# Nanobody substitutions against an Acetobacterium helix-turn-helix protein

The target was a helix-turn-helix domain-containing protein from Acetobacterium.

Target sequence: MYLEERLEAIERKQEEIISQNTVILTLLKQEREPNLTFLSTKDFAEKAAISYAVARRIIKNGVLPEPICLKVAGQDRIHWPKFCEWLAVPGNAKKLEKI

Starting nanobody, numbered sequentially rather than by an antibody scheme: QVQLVESGGGSVQAGGSLRLSCAASGQIDDNYNVGWFRQAPGKEREGVAALRPRFGVTYYADSVKGRFTVSLDNAKNTVYLQMNSLKPEDTALYYCAATKRIFADPADPSDYDYWGQGTQVTVSA

The predicted pose of the binder on its target:
Amino acid sequence: MYLEERLEAIERKQEEIISQNTVILTLLKQEREPNLTFLSTKDFAEKAAISYAVARRIIKNGVLPEPICLKVAGQDRIHWPKFCEWLAVPGNAKKLEKI
Amino acid sequence: QVQLVESGGGSVQAGGSLRLSCAASGQIDDNYNVGWFRQAPGKEREGVAALRPRFGVTYYADSVKGRFTVSLDNAKNTVYLQMNSLKPEDTALYYCAATKRIFADPADPSDYDYWGQGTQVTVSA
């Protein structure tokens, strides 16, 4: 392999690393809302220790009543304390297993 | 793994009080659901009270509301059940139970992974 080709391969690798680091820095700077009473779907999934797909399915199927799940500016929000209270009611956790 | 050991059971006359303790050998962090269950002779095990430590959310069976209080002492890694105004119907073997399942039904014993051996409570008329 000629020296010029090796240098180009190194430069391509460096550009890939810079691009990956740029994405990582962007994600780190995109802090989730510090007020965790009303969670996004992603924050709900993380806090409930479930996949994002499961969290979306729970929200989409309408299992959570309106005081717990509601739309704010067209986006779904989960009232985390009310969700925890709702889970404490017998039978409600079983509704989540069926979806 | 968590090991649970109940204590504080005994015999008491109706209207009396008892405090049950559940000592955990492993650290119970905020992600655990902890509950008290009881089983009277010839009956199925039923949920009595449950606690979610991070948010302080509690469940109480209708038969014990206003009389029983569940609490947690983080420093001692111990869950308590304060039982006041005891009735003969409260006579049972009382179990402490715990799980990391956030979707645990507080009335369903099968949703709990860790169990103590139980402590007997006997309430005389």
């Amino acid at each position: 392999m000629y020296l010029e080709e090796r240098l180009e391969a190194i430069e391509r690798k460096q550009e890939e690393i810079i691009s990956q680091n740029t994405v990582i820095l962007t994600l780190l700077k995109q802090e989730r809302e510090p007020n965790l009473t009303f969670l996004s779907t992603k924050d709900f999934a993380e806090k409930a220790a479930i996949s994002y797909a499961v969290a979306r399915r729970i929200i989409k199927n309408g299992v959570l009543p309106e005081p717990i799940c509601l739309k704010v500016a067209g986006q779904d929000r989960i009232h985390w304390p009310k969700f925890c209270e709702w889970l404490a009611v017998p039978g409600n956790a079983k509704k989540l297993e069926k979806i | 793994q968590v090991q649970l050991v109940e204590s504080g059971g005994g015999s008491v006359q109706a209207g009396g009080s008892l405090r049950l303790s559940c000592a955990a050998s492993g650290q119970i962090d905020d992600n655990y659901n902890v509950g008290w269950f009881r089983q009277a002779p010839g009956k199925e095990r039923e949920g009595v009270a449950a606690l979610r430590p991070r948010f302080g959310v509690t469940y109480y069976a209708d038969s014990v509301k206003g009389r029983f209080t569940v609490s947690l002492d983080n420093a001692k890694n111990t869950v308590y059940l304060q039982m006041n105004s005891l009735k003969p119907e409260d006579t049972a073997l009382y179990y402490c139970a715990a799980t990391k399942r956030i979707f645990a039904d507080p009335a369903d014993p099968s949703d709990y992974d860790y169990w103590g051996q139980g402590t007997q409570v006997t309430v005389s008329a």

All structures and binding effects were predicted by computation, and none was measured experimentally.

## 1. D105Q

D105Q, in CDR3, was strongly disfavored by the calculation. The aspartate had rested against target P90 and hydrogen-bonded to the backbone of target G91. The variant could not be placed reliably on the target, suggesting that this loop needs the short, acidic side chain. The starting design remained the running best.

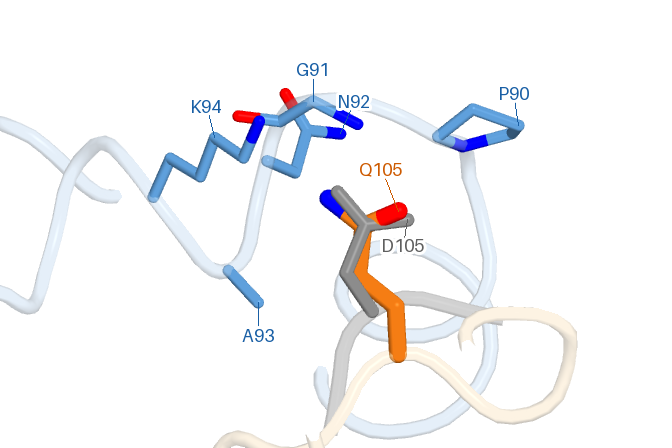
D105Q near target P90, G91 and K94, with the old side chain in gray, the new one in orange and target residues in blue. Here and below, any dashes link polar atoms that lie close in one sampled model; some don't hold up in repeat predictions, and the text doesn't count them.

## 2. R101S

R101S, in CDR3, was predicted to strengthen binding and became the running best. Arginine had formed a salt bridge with target E97, whereas serine made no persistent contact. Binder F103 gained contact with E97 and lost target I50, I58 and F83. These changes did not readily explain the gain, but the salt bridge appeared dispensable.

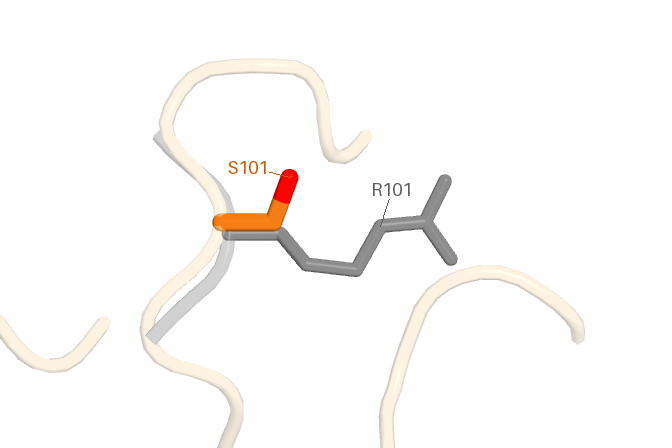
R101S, with the old binder superposed on the new pose and no target residue close enough to draw.

## 3. K100E

The CDR3 charge reversal K100E gave a poorer predicted binder and was discarded. Neither lysine nor glutamate touched the target consistently, so any effect was probably indirect, through loop shape or overall charge.

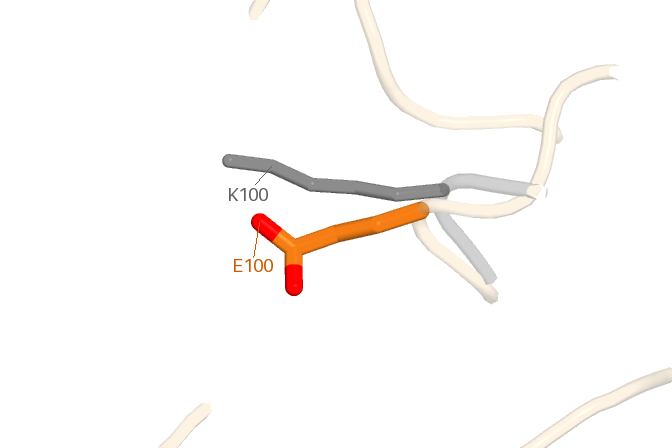
K100E, with no target residue close enough to draw.

## 4. Y59L

With Y59L, in CDR2, the modelled interaction got weaker, and tyrosine was retained. Its ring had lain against target P90, while leucine only grazed target A88. Binder A107 also lost contact with P90. Aromatic rings stack well on proline, which may explain why leucine was an inadequate replacement.

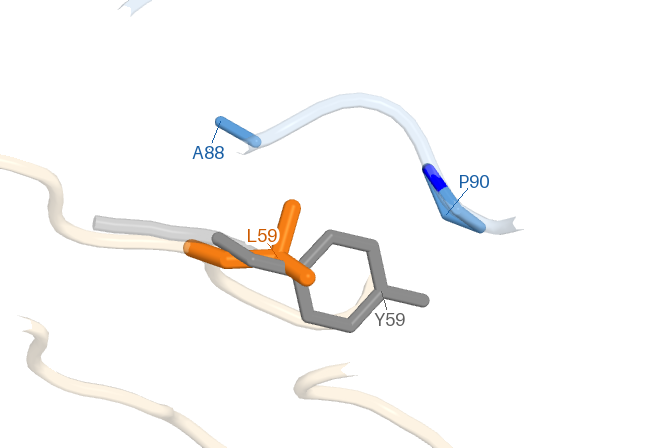
Y59L beside target A88 and P90.

## 5. T58F

T58F, in CDR2, was predicted to weaken binding and was dropped. Both residues only brushed target A88, so the large ring added no useful packing. Binder D111 also came near target E97, a potentially repulsive pairing of like charges.

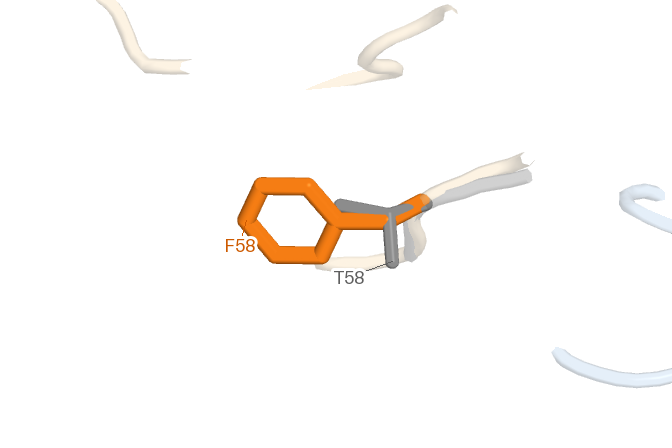
T58F, with no target residue near enough to show.

## 6. Y59P

Y59P was disfavored by the calculation and was not kept. Proline contacted target A88 instead of P90. Binder R52 gained a hydrogen bond to the target L87 backbone, V57 reached target E85, and D111 approached target E97. As with leucine, losing the ring against P90 was a plausible cost.

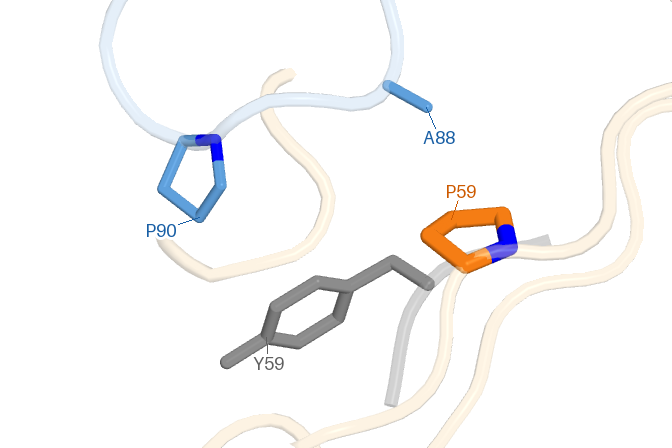
Y59P beside target A88 and P90.

## 7. F103W

Predicted binding was weaker with F103W, in CDR3, so phenylalanine stayed. It had contacted target L96 and E97, while tryptophan reached target I50, I58, L87 and L96. However, binder I102 lost its contact with I50, suggesting that the larger ring gained hydrophobic surface at its neighbor's expense.

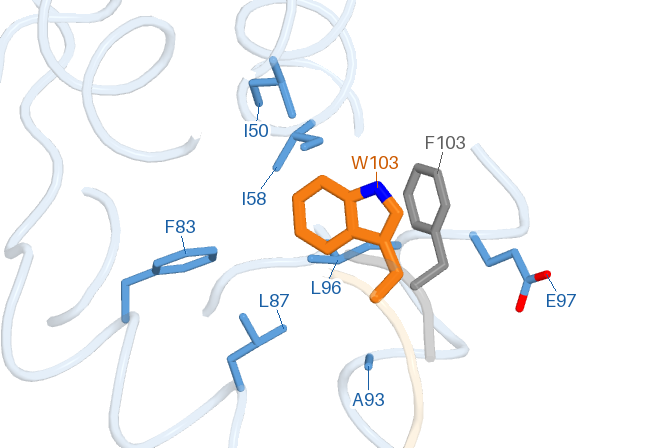
F103W among target I50, I58, F83, L87, L96 and E97.

## 8. I102V

I102V, in CDR3, yielded a poorer predicted binder and was set aside. Isoleucine had sat against target I50, but the shorter valine only skimmed target A48 and L87. Binder F103 shifted from target E97 toward I50 and I58, and D111 neared E97. That shift apparently did not replace the direct contact from position 102.

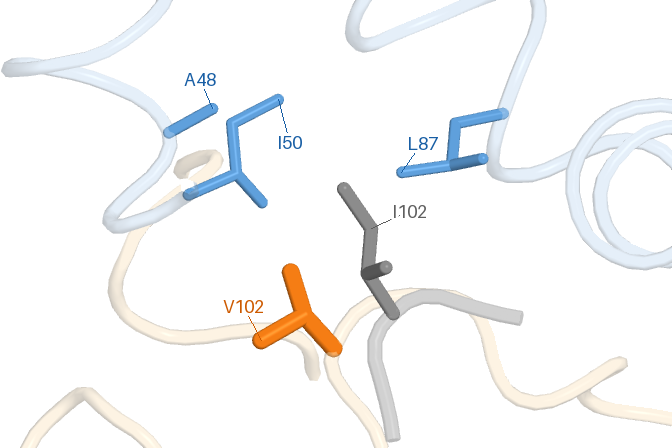
I102V near target A48, I50 and L87.

## 9. Y59W/F103L

Together, Y59W/F103L weakened the modelled interaction, and neither substitution was carried forward. Tryptophan preserved the contact with target P90. Leucine kept target L96 and exchanged E97 for L87, while binder D111 moved close to E97. The loss could not be assigned to either substitution alone.

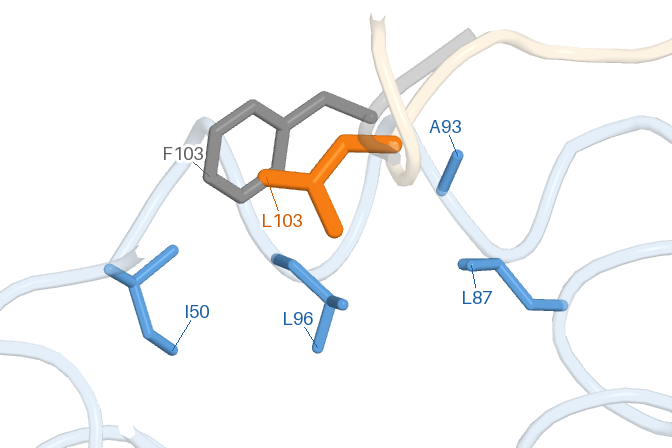
F103L near target I50, L87, A93 and L96, with the old binder superposed on the new pose.

## 10. F103M

F103M left predicted binding about the same, and the running best was unchanged. Methionine reproduced the contacts of phenylalanine with target L96 and E97. Binder I102 gained target L87, and D111 again approached E97. A flexible hydrophobic side chain thus seemed able to stand in for the ring.

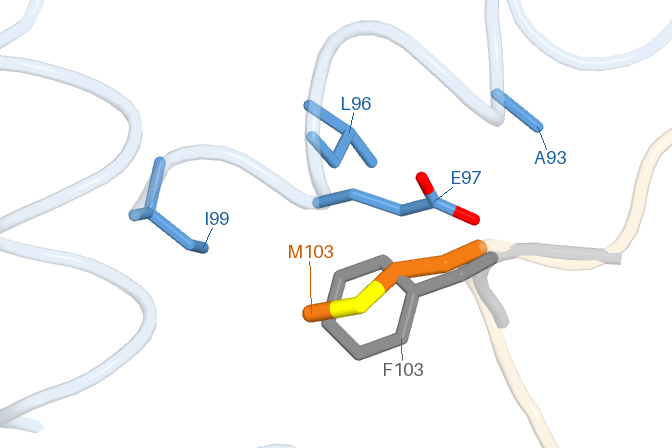
F103M beside target A93, L96, E97 and I99.

## 11. F55Y

The calculation disfavored F55Y, in CDR2, and it was rejected. Phenylalanine had nestled among target A48, W80, F83, C84 and L87. Tyrosine hydrogen-bonded to W80 but retained only W80 and C84 as packing partners. Binder R54 lost target A48 and A49, I102 moved from target I50 to A48 and F83, and V57 gained target E85. The hydroxyl probably suited this nonpolar pocket poorly.

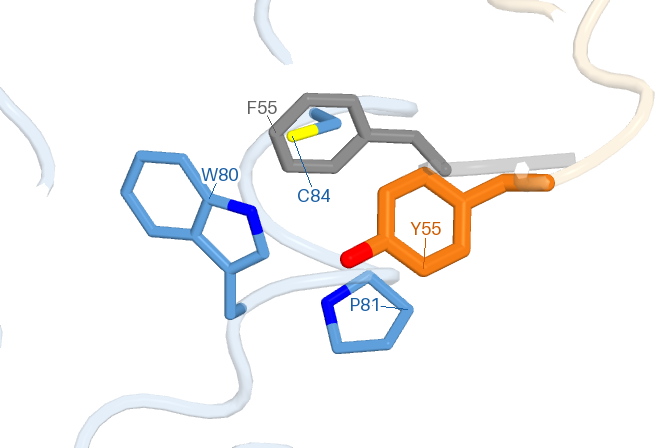
F55Y near target W80, P81 and C84, with the old binder overlaid on the new pose.

## 12. F55L

F55L also gave weaker predicted binding and was not adopted. Leucine likewise reached only target W80 and C84. Binder R54 lost target A48, A49 and its hydrogen bond to the K47 backbone, although I102 and F103 gained hydrophobic contacts. Both replacements suggested that the shape of phenylalanine filled the pocket and helped position R54.

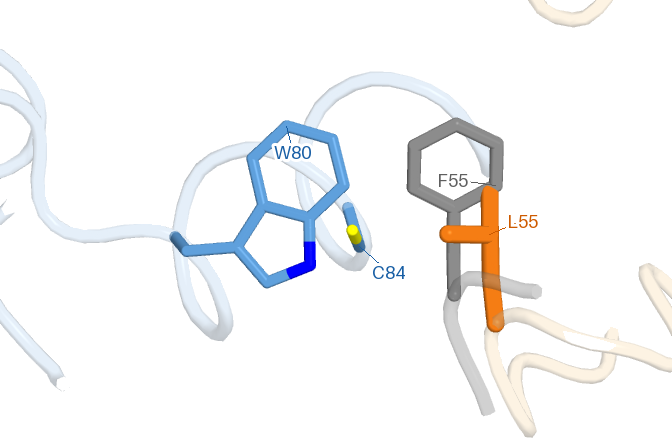
F55L near target W80 and C84, with the old binder overlaid on the new pose.

## 13. T58S

T58S produced a better predicted binder and joined R101S in the running best. Serine, like threonine, made only glancing contact with target A88, so the contacts did not explain the gain. Taken with T58F, the result suggested a preference for a small side chain here.

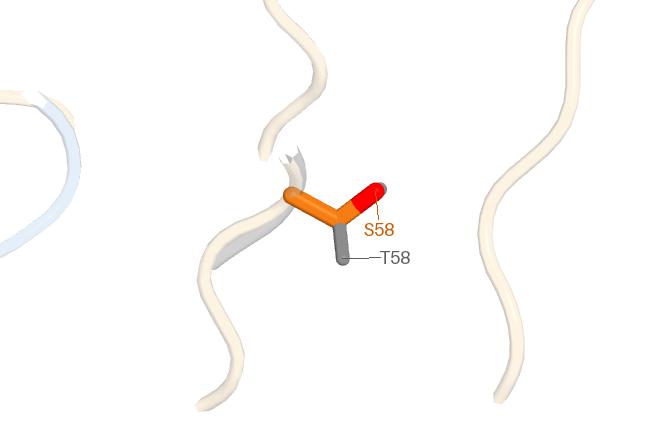
T58S, with no target residue close enough to draw.

## 14. R52L

The modelled interaction got stronger with R52L, in CDR2, which was added to the running best. Leucine kept the contact that arginine had made with target L87, although binder P106 lost target P90. An uncharged aliphatic side chain probably matched this hydrophobic surface better and avoided the cost of partly burying a charge.

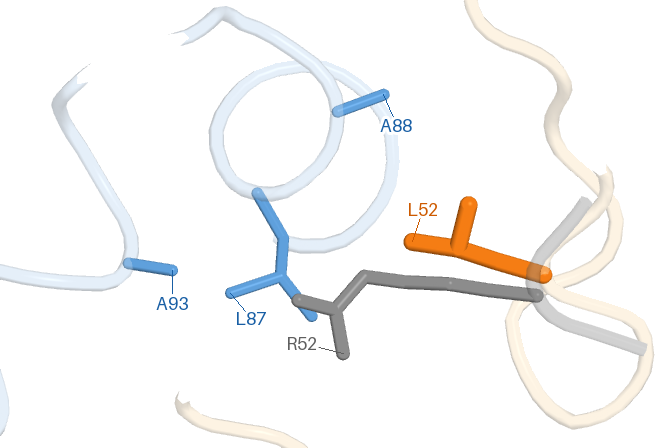
R52L beside target L87, A88 and A93.

## 15. R54V/V57L

The CDR2 pair R54V/V57L made a much poorer predicted binder and was discarded. R54 had hydrogen-bonded to the target K47 backbone and lain along A48 and A49, while V57 had contacted target C84, E85 and A88. No reliable pose emerged for the variant. Lost reach at position 54 or crowding at 57 could have been responsible, but the two were not separated.

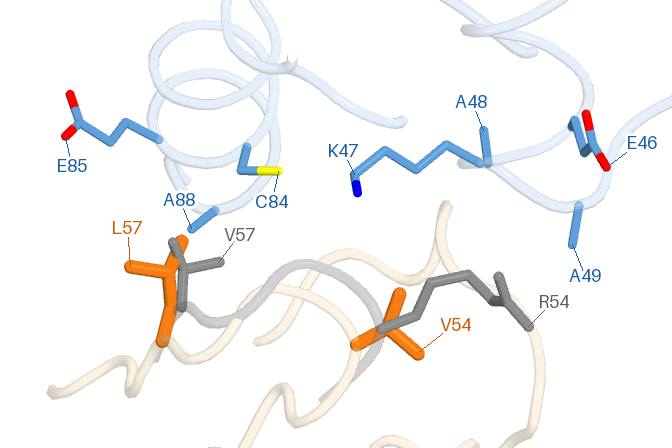
R54V/V57L, with target K47, A48, A49, C84, E85 and A88.

## 16. D108Q

D108Q, in CDR3, made no clear difference to predicted binding, and aspartate was retained. It had lain against target K94 and formed a salt bridge with it, whereas glutamine scarcely reached the lysine. This charge pair therefore appeared to contribute little.

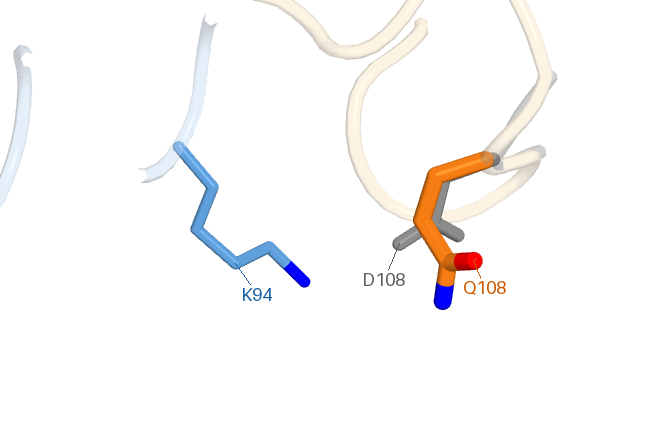
D108Q beside target K94.

## 17. P53I/I102T

P53I/I102T was favored by the calculation and became the running best. Position 53, in CDR2, made no lasting target contact before or after, and threonine preserved the contact of I102 with target I50. Binder L52 gained target A88, and F103 gained I50 and I58. Meanwhile, R54 lost its hydrogen bond to target K47, V57 lost target E85, and D105 lost target K94. Improved hydrophobic packing may have outweighed these losses, but neither substitution could be credited alone.

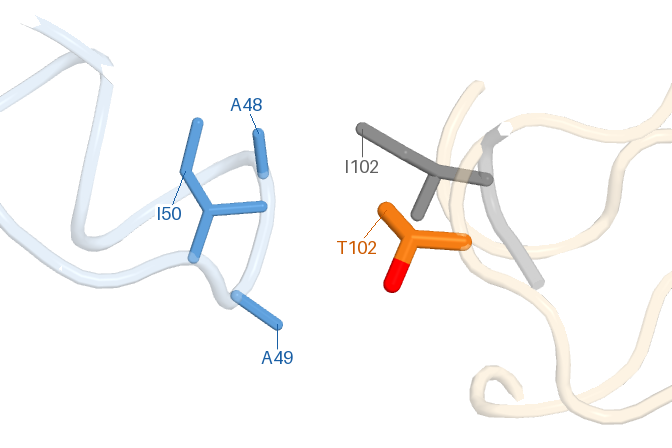
I102T beside target A48, A49 and I50.

## Final design and target preferences

The best design overall carried R52L/P53I/T58S/R101S/I102T. Its predicted binding was far stronger than that of the starting nanobody, and its interface was modelled with confidence.

Final sequence: QVQLVESGGGSVQAGGSLRLSCAASGQIDDNYNVGWFRQAPGKEREGVAALLIRFGVSYYADSVKGRFTVSLDNAKNTVYLQMNSLKPEDTALYYCAATKSTFADPADPSDYDYWGQGTQVTVSA

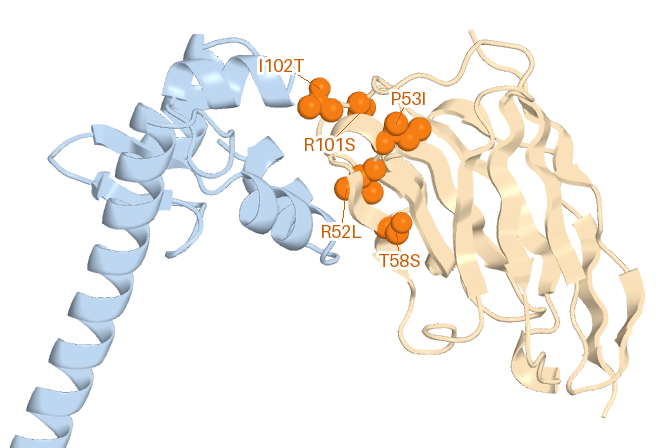
The final complex, with the target in pale blue, the binder in pale orange and the side chains that differ from the start as orange spheres.

The predictions favored hydrophobic coverage of the target's helical surface. Binder position 55 preferred phenylalanine in the pocket formed by target A48, W80, F83, C84 and L87, and position 52 preferred leucine to arginine against L87. Binder F103 covered target I50, I58, F83, L87 and L96, with methionine tolerated in an earlier background. Position 102 appeared to need a side chain that kept contact with I50. At the target's P90–G91 loop, the calculations favored binder Y59 for its ring and D105 for its backbone hydrogen bond.

Serine was favored at binder positions 58 and 101, and the salt bridges from R101 and D108 appeared unnecessary. The predictions argued most strongly against D105Q and against R54V/V57L together. They also disfavored tyrosine or leucine at 55, phenylalanine at 58, leucine or proline at 59, glutamate at 100, valine at 102 and tryptophan at 103.